# A minibinder against the HrpA C-terminal domain

The target was an RNA helicase HrpA C-terminal domain-containing protein from Betaproteobacteria, possibly just one domain of it.

Target sequence: MSEYTGLQKRLAGLKAYPDVLADLQGQLAGLLPKDFLVCFSWEQLAQFPRYLKAASVRLDKLRNNPARDAQLMAEWKSLANAWEREALNKRRAGVRDEQVESFRWLLEELRVGLYAQELKTPMPVSVKRLQKIWESRPR

The starting design was a 69-residue minibinder: SREILERQYRKLRRLSERVKGHEKYLKKLYKPWEKYDDNDDGDDDDDDDDEFFEALVELFFEIMEAMAQ

Structure prediction before any mutation:
Amino acid sequence: MSEYTGLQKRLAGLKAYPDVLADLQGQLAGLLPKDFLVCFSWEQLAQFPRYLKAASVRLDKLRNNPARDAQLMAEWKSLANAWEREALNKRRAGVRDEQVESFRWLLEELRVGLYAQELKTPMPVSVKRLQKIWESRPR
Amino acid sequence: SREILERQYRKLRRLSERVKGHEKYLKKLYKPWEKYDDNDDGDDDDDDDDEFFEALVELFFEIMEAMAQ
Repeated sequence: MSEYTGLQKRLAGLKAYPDVLADLQGQLAGLLPKDFLVCFSWEQLAQFPRYLKAASVRLDKLRNNPARDAQLMAEWKSLANAWEREALNKRRAGVRDEQVESFRWLLEELRVGLYAQELKTPMPVSVKRLQKIWESRPR
Repeated sequence: SREILERQYRKLRRLSERVKGHEKYLKKLYKPWEKYDDNDDGDDDDDDDDEFFEALVELFFEIMEAMAQ
């Protein structure tokens, strides 16, 4: 059974934690649009098993400490929301902004670093580091 | 569209070339597609596309995880 199949089954039973369920459903929808194999690079696609493993690790830890999960989600969601608003604005304007587009992958690595630190990330990630990158991006 | 699905299937086939036993995974993915060949009008609805997409996702992760071992 793949990580994807296992994760989907666990999400089906996650109604007790609707904010976590919504967050992970949104993450999967963003990684797996209908054209995901052609719209993402092989370098990006190669990271997907690790991202889904991190989601599974998050669910393991959620069982034991849901307050910690909520605390972590509160720390990074403001940054993710700021990115999401800007990405939508650029899409509606028909503008491709490479700094905005690439930042989504740093947010995926941030999820790994916050929820599944043991899986490691290719560069140091934290809310503070990503906030600085976001605010100092060329405009 | 069917063209996008075919492109994704071809890209996934290229990825799977290095995975031992990939032909079983490809047959699993191809099986819903064979219904289309038997009856063009009856096999090309939204349910078939969703089933094909889910099989494609499952195969992708099985291949990627096998490659990581």

The site combined a nonpolar patch (target Y4, L32, F36, L37, W42, L45, F48, P49 and L52) with a polar rim around target S2, E3, K34 and D35. The binder met it with helices 1 and 3. All structures and binding effects here were predicted from modelled interfaces, and none was measured. Swaps always refer to binder residues.

## The two contacting helices

The first variant was M64A, in helix 3, where the methionine had rested against target A46 and P49. What M64A produced, in the prediction, was tighter binding, and it became the running best. Alanine kept only P49, which binder E65 now also reached, while binder L56 left target L37. A small side chain may have let the helix settle closer.

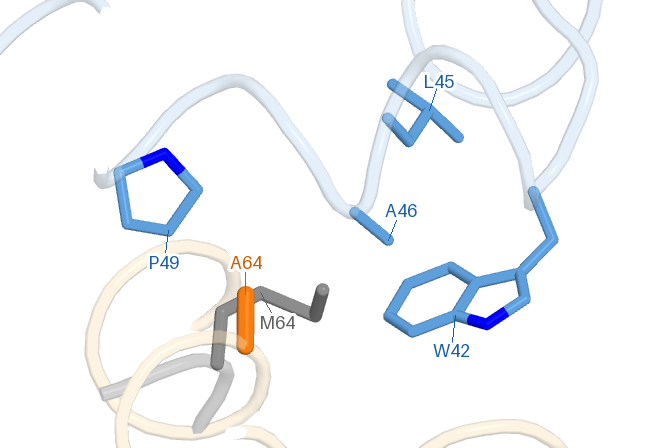
M64A near target W42, L45, A46 and P49, with the old side chain gray, the new one orange and target residues blue. These views use one predicted model apiece and draw its polar contacts as dashes; the text counts only contacts that most of the models share.

Next came R7Y in helix 1 with E54F, A64F and E65R. R7 had touched target V38, E54 had hydrogen-bonded to target Y4, A64 had met P49, and E65 had lain along S2, E3 and P49. With these introduced, predicted affinity fell, and the running best stayed. Y7 kept V38 and F64 reached target W42, L45 and A46, but F54 lost the hydrogen bond and R65 had no lasting contact. Crowding at 64 was plausible, though no swap was isolated.

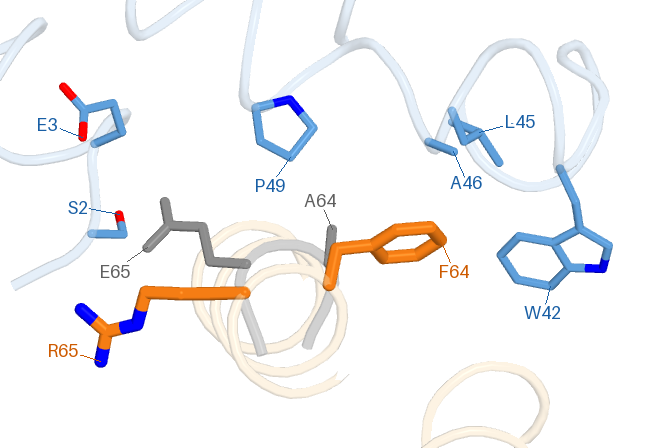
A64F and E65R near target S2, E3, W42, L45, A46 and P49.

Looked at I4L, K11Q and L15I in helix 1, with V57I in helix 3. I4 had touched target D35, K11 the target's L37 and F40, L15 its W42, and V57 its Y4, L32 and F36. Predicted call: enhanced binding, so all four were carried forward. The partners stayed much the same, though Q11 lacked the lysine's backbone hydrogen bonds. Isoleucine may have filled the space at 57 better, but the credit belonged to the set.

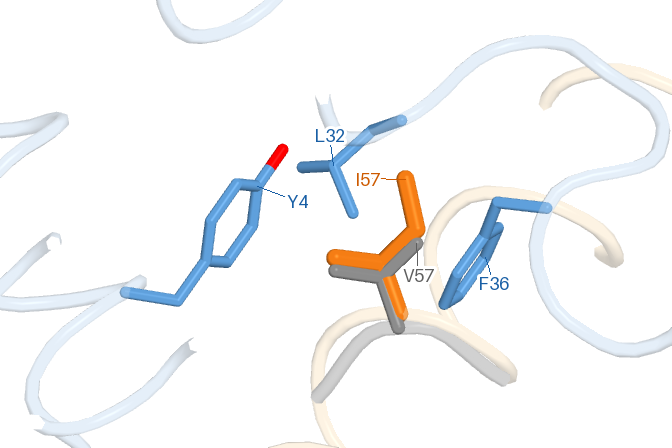
V57I against target Y4, L32 and F36.

## The aromatic center

F61Y added a hydroxyl to a helix 3 ring nestled among target Y4, L32, F48, P49 and L52. One would expect this variant to bind more weakly than the running best, and it was dropped. Tyrosine kept the same neighbors, while binder E65 sat close to the like-charged target E3. Burying a polar group in this greasy pocket was the likely cost.

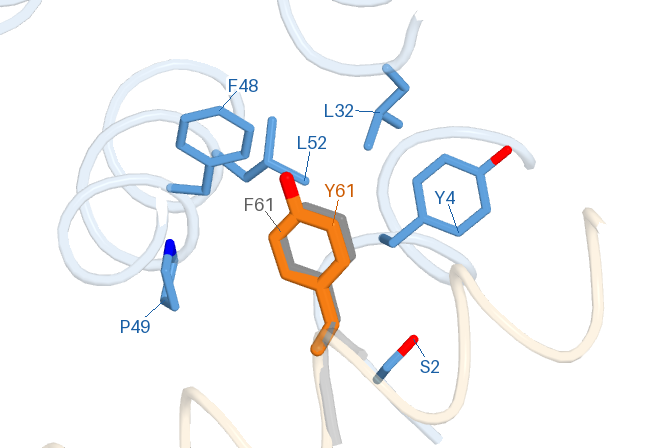
F61Y among target S2, Y4, L32, F48, P49 and L52.

F60W enlarged the adjacent ring, which had contacted target F36, L37, L45 and F48. The modelled result was far weaker binding, so phenylalanine stayed. Tryptophan lost F48, and binder E65 again approached target E3. The larger indole probably could not seat itself as phenylalanine had.

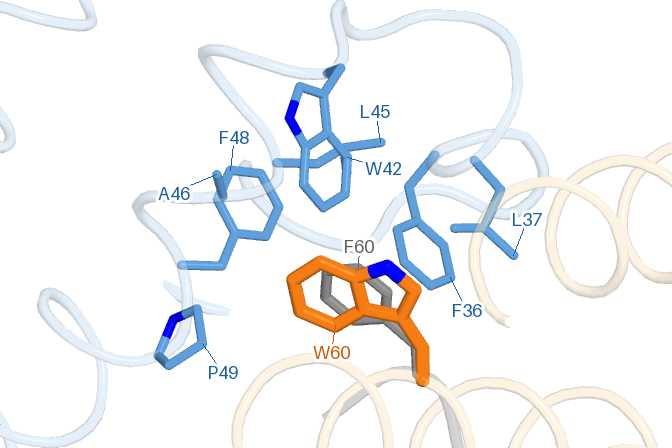
F60W among target F36, L37, W42, L45, A46, F48 and P49.

Another variant combined Q11S, F60L, F61Y and E65K. Q11 had touched target L37, the two rings had filled the nonpolar patch, and E65 had lined the rim at target S2 and E3. With these swaps, predicted affinity fell steeply, and none was kept. The binder could not be placed reliably, leaving no contacts to interpret. Altering both central rings may have removed its anchor.

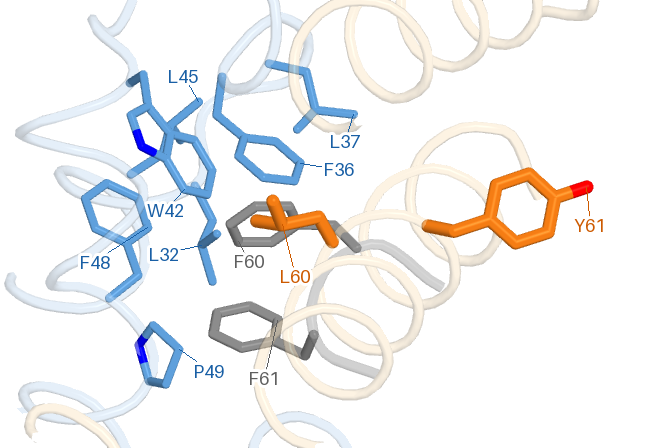
F60L and F61Y with target L32, F36, L37, W42, L45, F48 and P49.

## Around the rim

Looked at A66D, near the end of helix 3, where alanine had made no lasting target contact. Predicted call: greatly reduced binding, and the swap was discarded. Aspartate made none either, so contacts did not explain this. An acid near a helix's C-terminal end opposes the helix dipole and may have unsettled the binder.

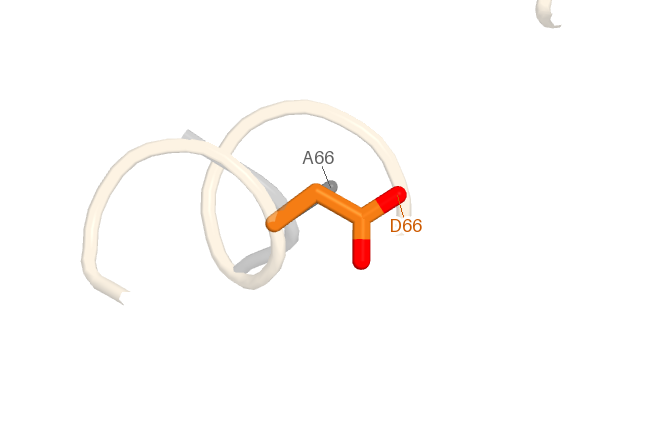
A66D, with no target residue close enough to draw.

E54L replaced the helix 3 glutamate that had leaned on target Y4 and hydrogen-bonded to it. One would expect this variant to bind about as tightly as the running best, which was retained. Leucine only grazed Y4, suggesting that the hydrogen bond was worth little, perhaps because water could replace it.

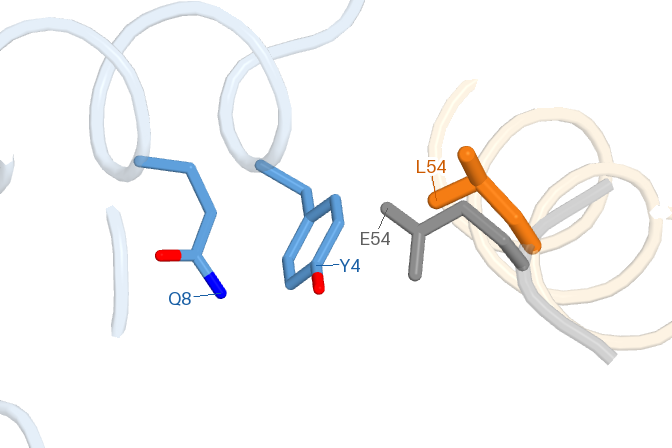
E54L beside target Y4 and Q8.

L4Y changed the helix 1 leucine that had rested against target D35. What it produced was weaker predicted binding, and leucine stayed. The tyrosine met target K34 instead of D35. A compact aliphatic group seemed to fit this loop better than a long ring.

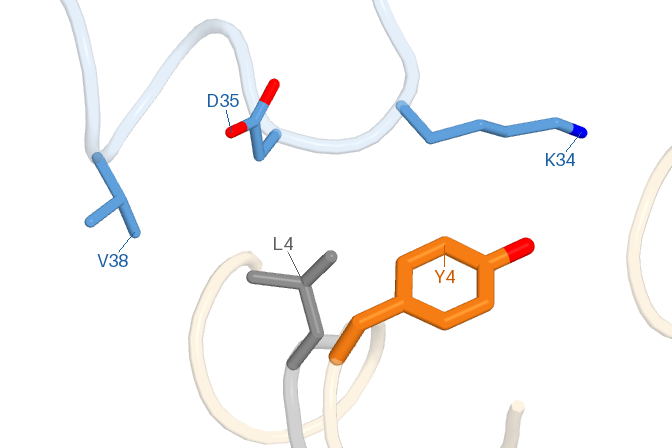
L4Y beside target K34, D35 and V38.

L4Q, I15R, F53E and E58L came together. L4 had touched target D35, I15 the target's W42, F53 its K34 and F36, and E58 its Y4. With these introduced, computed affinity dropped sharply, and the set was rejected. R15 and L58 kept their partners, but Q4 only brushed target V38 and E53 lost F36. Binder Q8 also lost its hydrogen bonds to the target backbone at F36 and L37. Replacing nonpolar side chains with polar ones may have loosened both helices.

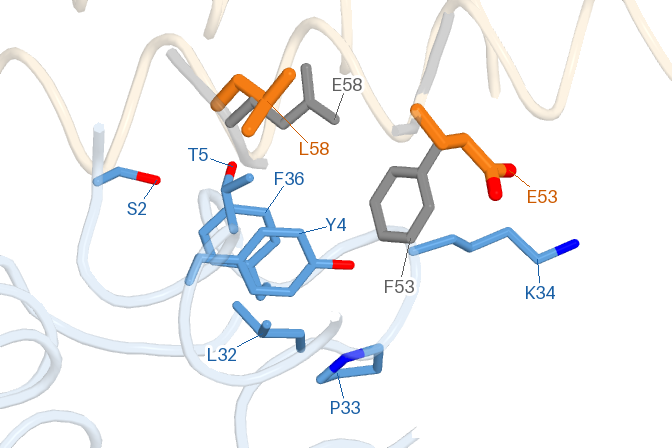
F53E and E58L near target S2, Y4, T5, L32, P33, K34 and F36.

Looked at E65H, where the helix 3 glutamate had touched target S2, E3 and P49 and hydrogen-bonded to the E3 backbone. Predicted call: essentially no change in binding, so the running best stood. Histidine kept only a glancing contact with P49. The glutamate's contacts may have been offset by having its charge near another acid.

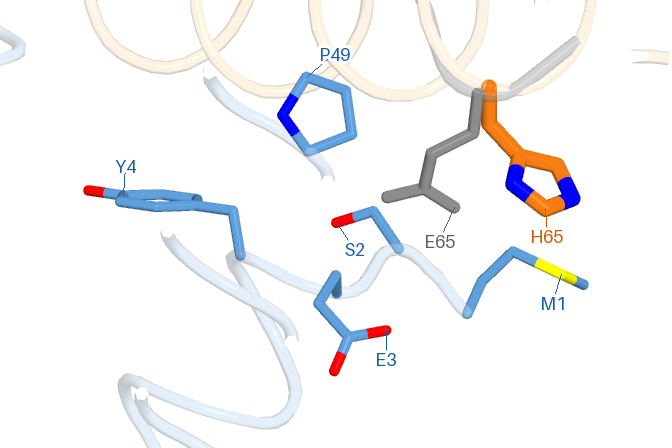
E65H near target M1, S2, E3, Y4 and P49.

## Helix 3 and the binder's loop

F53Y, E54I, I57V and F61I reworked helix 3. F53 had touched target K34 and F36, E54 the target's Y4, I57 its Y4, L32 and F36, and F61 the pocket lined by F48 and P49. One would expect this variant to bind far more weakly, and it was not kept. Y53 gained a hydrogen bond to the target L32 backbone and V57 kept its partners, but I54 lost contact and I61 reached only target S2 and L52. The underfilled pocket was a likely, though not isolated, cause.

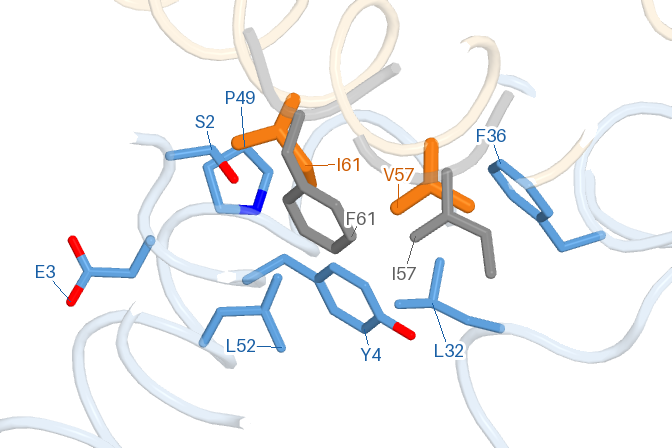
F61I and I57V with target S2, E3, Y4, L32, F36, P49 and L52.

M67I altered the tip of helix 3, where methionine had lain against target W42. The outcome was tighter predicted binding, making this the running best. Isoleucine met the same tryptophan, so contacts alone did not explain the gain. A less flexible side chain may have paid less to settle against the ring.

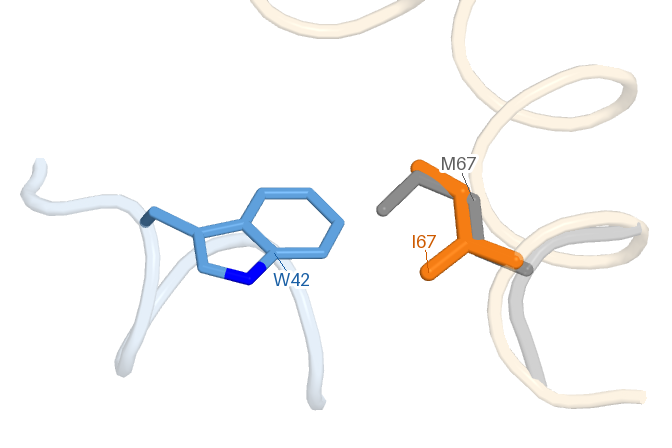
M67I against target W42.

G21K fell in the loop after helix 1, where glycine had made no lasting target contact. With G21K introduced, predicted affinity fell a long way, and glycine stayed. Lysine made no lasting contact either, leaving no explanation at the interface. The turn may have needed backbone angles that glycine adopts most easily.

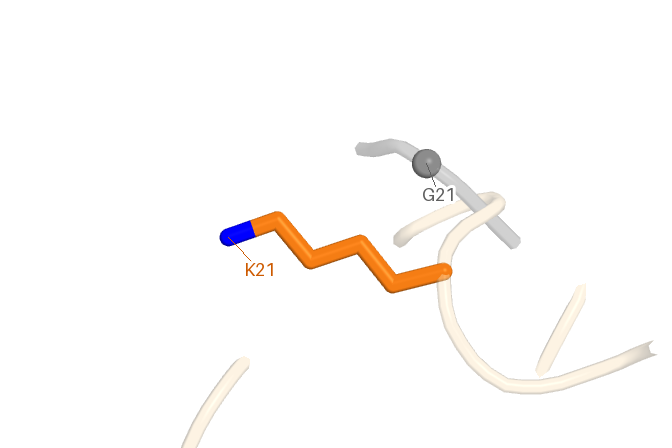
G21K, with no target residue close enough to draw.

## Helix 1 along the target's L37

Looked at L12D, which put an acid in place of a leucine touching target L37. Predicted call: greatly reduced binding, so it was dropped. The binder shifted, leaving D12 skimming target Q47 and bringing binder V19 and E23 to W42 and binder L26 to L37. Binder L4 and Q8 lost contacts with the target's K34–D35 loop. A charge against L37 was probably too costly for the original arrangement.

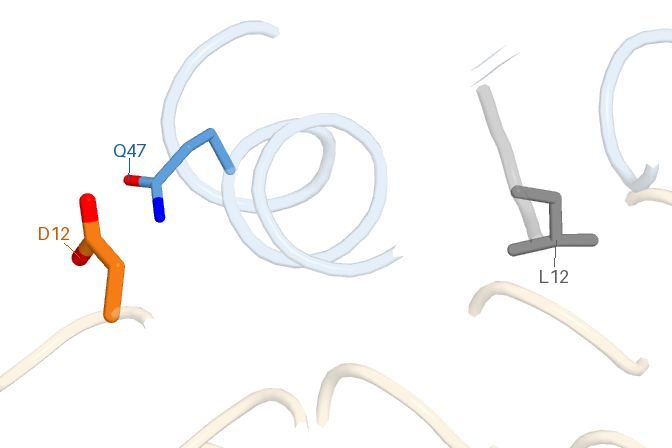
L12D near target Q47, with the old binder laid onto the new pose.

Q11V shortened the neighboring side chain, which had also touched target L37. One would expect this variant to bind much more weakly than the running best, and glutamine stayed. Valine had no lasting target contact, although binder F53 picked up target P33. Its short, branched side chain may have suited both the gap and the helix poorly.

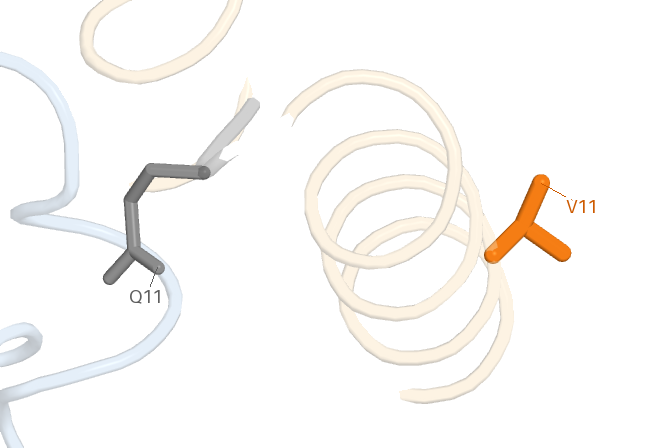
Q11V, with the old binder laid onto the new pose and no target residue close enough to draw.

Q11K restored the starting lysine in place of that glutamine against target L37. What it produced was roughly unaltered predicted binding, and Q11 was retained. Lysine touched L37 and regained hydrogen bonds to the target backbone at L37 and F40. These apparently added little, and either long, flexible side chain served.

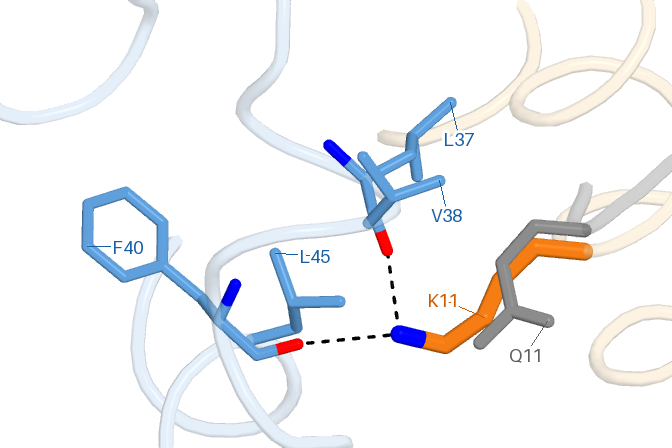
Q11K beside target L37, V38, F40 and L45.

Q11V was also combined with L12W, D50K and F53W. Q11 and L12 had touched target L37, while in helix 3, D50 had formed a salt bridge with target K34 and F53 had met K34 and F36. With these introduced, predicted affinity fell heavily, and the running best stood. V11 and W12 both touched L37, W53 traded F36 for P33 and a hydrogen bond to the L32 backbone, and binder E54 left target Y4. K50 lost the salt bridge and may have been repelled by K34, though valine at 11 had already been costly alone.

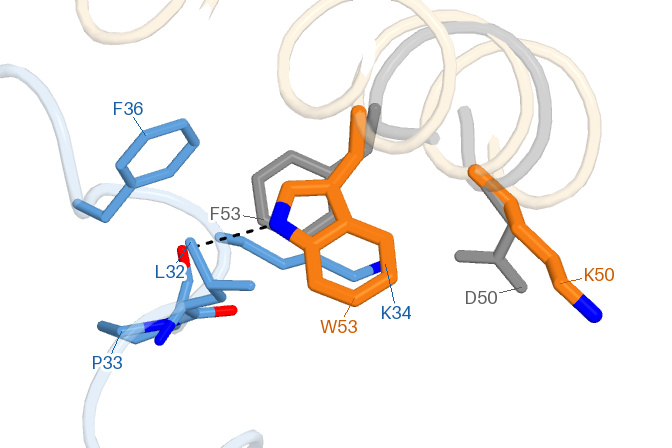
F53W and D50K near target L32, P33, K34 and F36.

## The interface as a whole

The overall best was the variant that added M67I, and so carried I4L, K11Q, L15I, V57I, M64A and M67I. It was predicted to bind far better than the start, with a confidently modelled interface.

Final sequence: SRELLERQYRQLRRISERVKGHEKYLKKLYKPWEKYDDNDDGDDDDDDDDEFFEALIELFFEIAEAIAQ

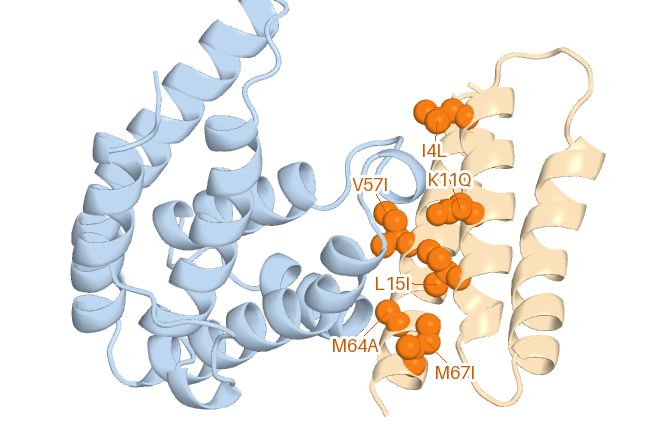
The final complex, with the target pale blue, the binder pale orange and side chains that differ from the start as orange spheres.

The predictions favored a closely fitted nonpolar center on binder helix 3: phenylalanines at 60 and 61, flanked by I57 and F53, covering the target's patch from Y4 and L32 to F48. They preferred small alanine at 64 beside target P49 and isoleucine at 67 against W42. On helix 1 they favored leucine at 4 and 12, and a long side chain, glutamine or lysine, at 11.

The best design also kept binder Q8 hydrogen-bonded to the target backbone and binder D50 paired with target K34, though neither was swapped alone. Binder positions 54 and 65 each tolerated a replacement. The predictions argued against extra bulk at 60, a hydroxyl at 61, tyrosine at 4, valine at 11 and an acid at 12. Away from the target, they disfavored aspartate in place of binder A66 and lysine in place of G21, probably because the binder's own fold depended on those residues.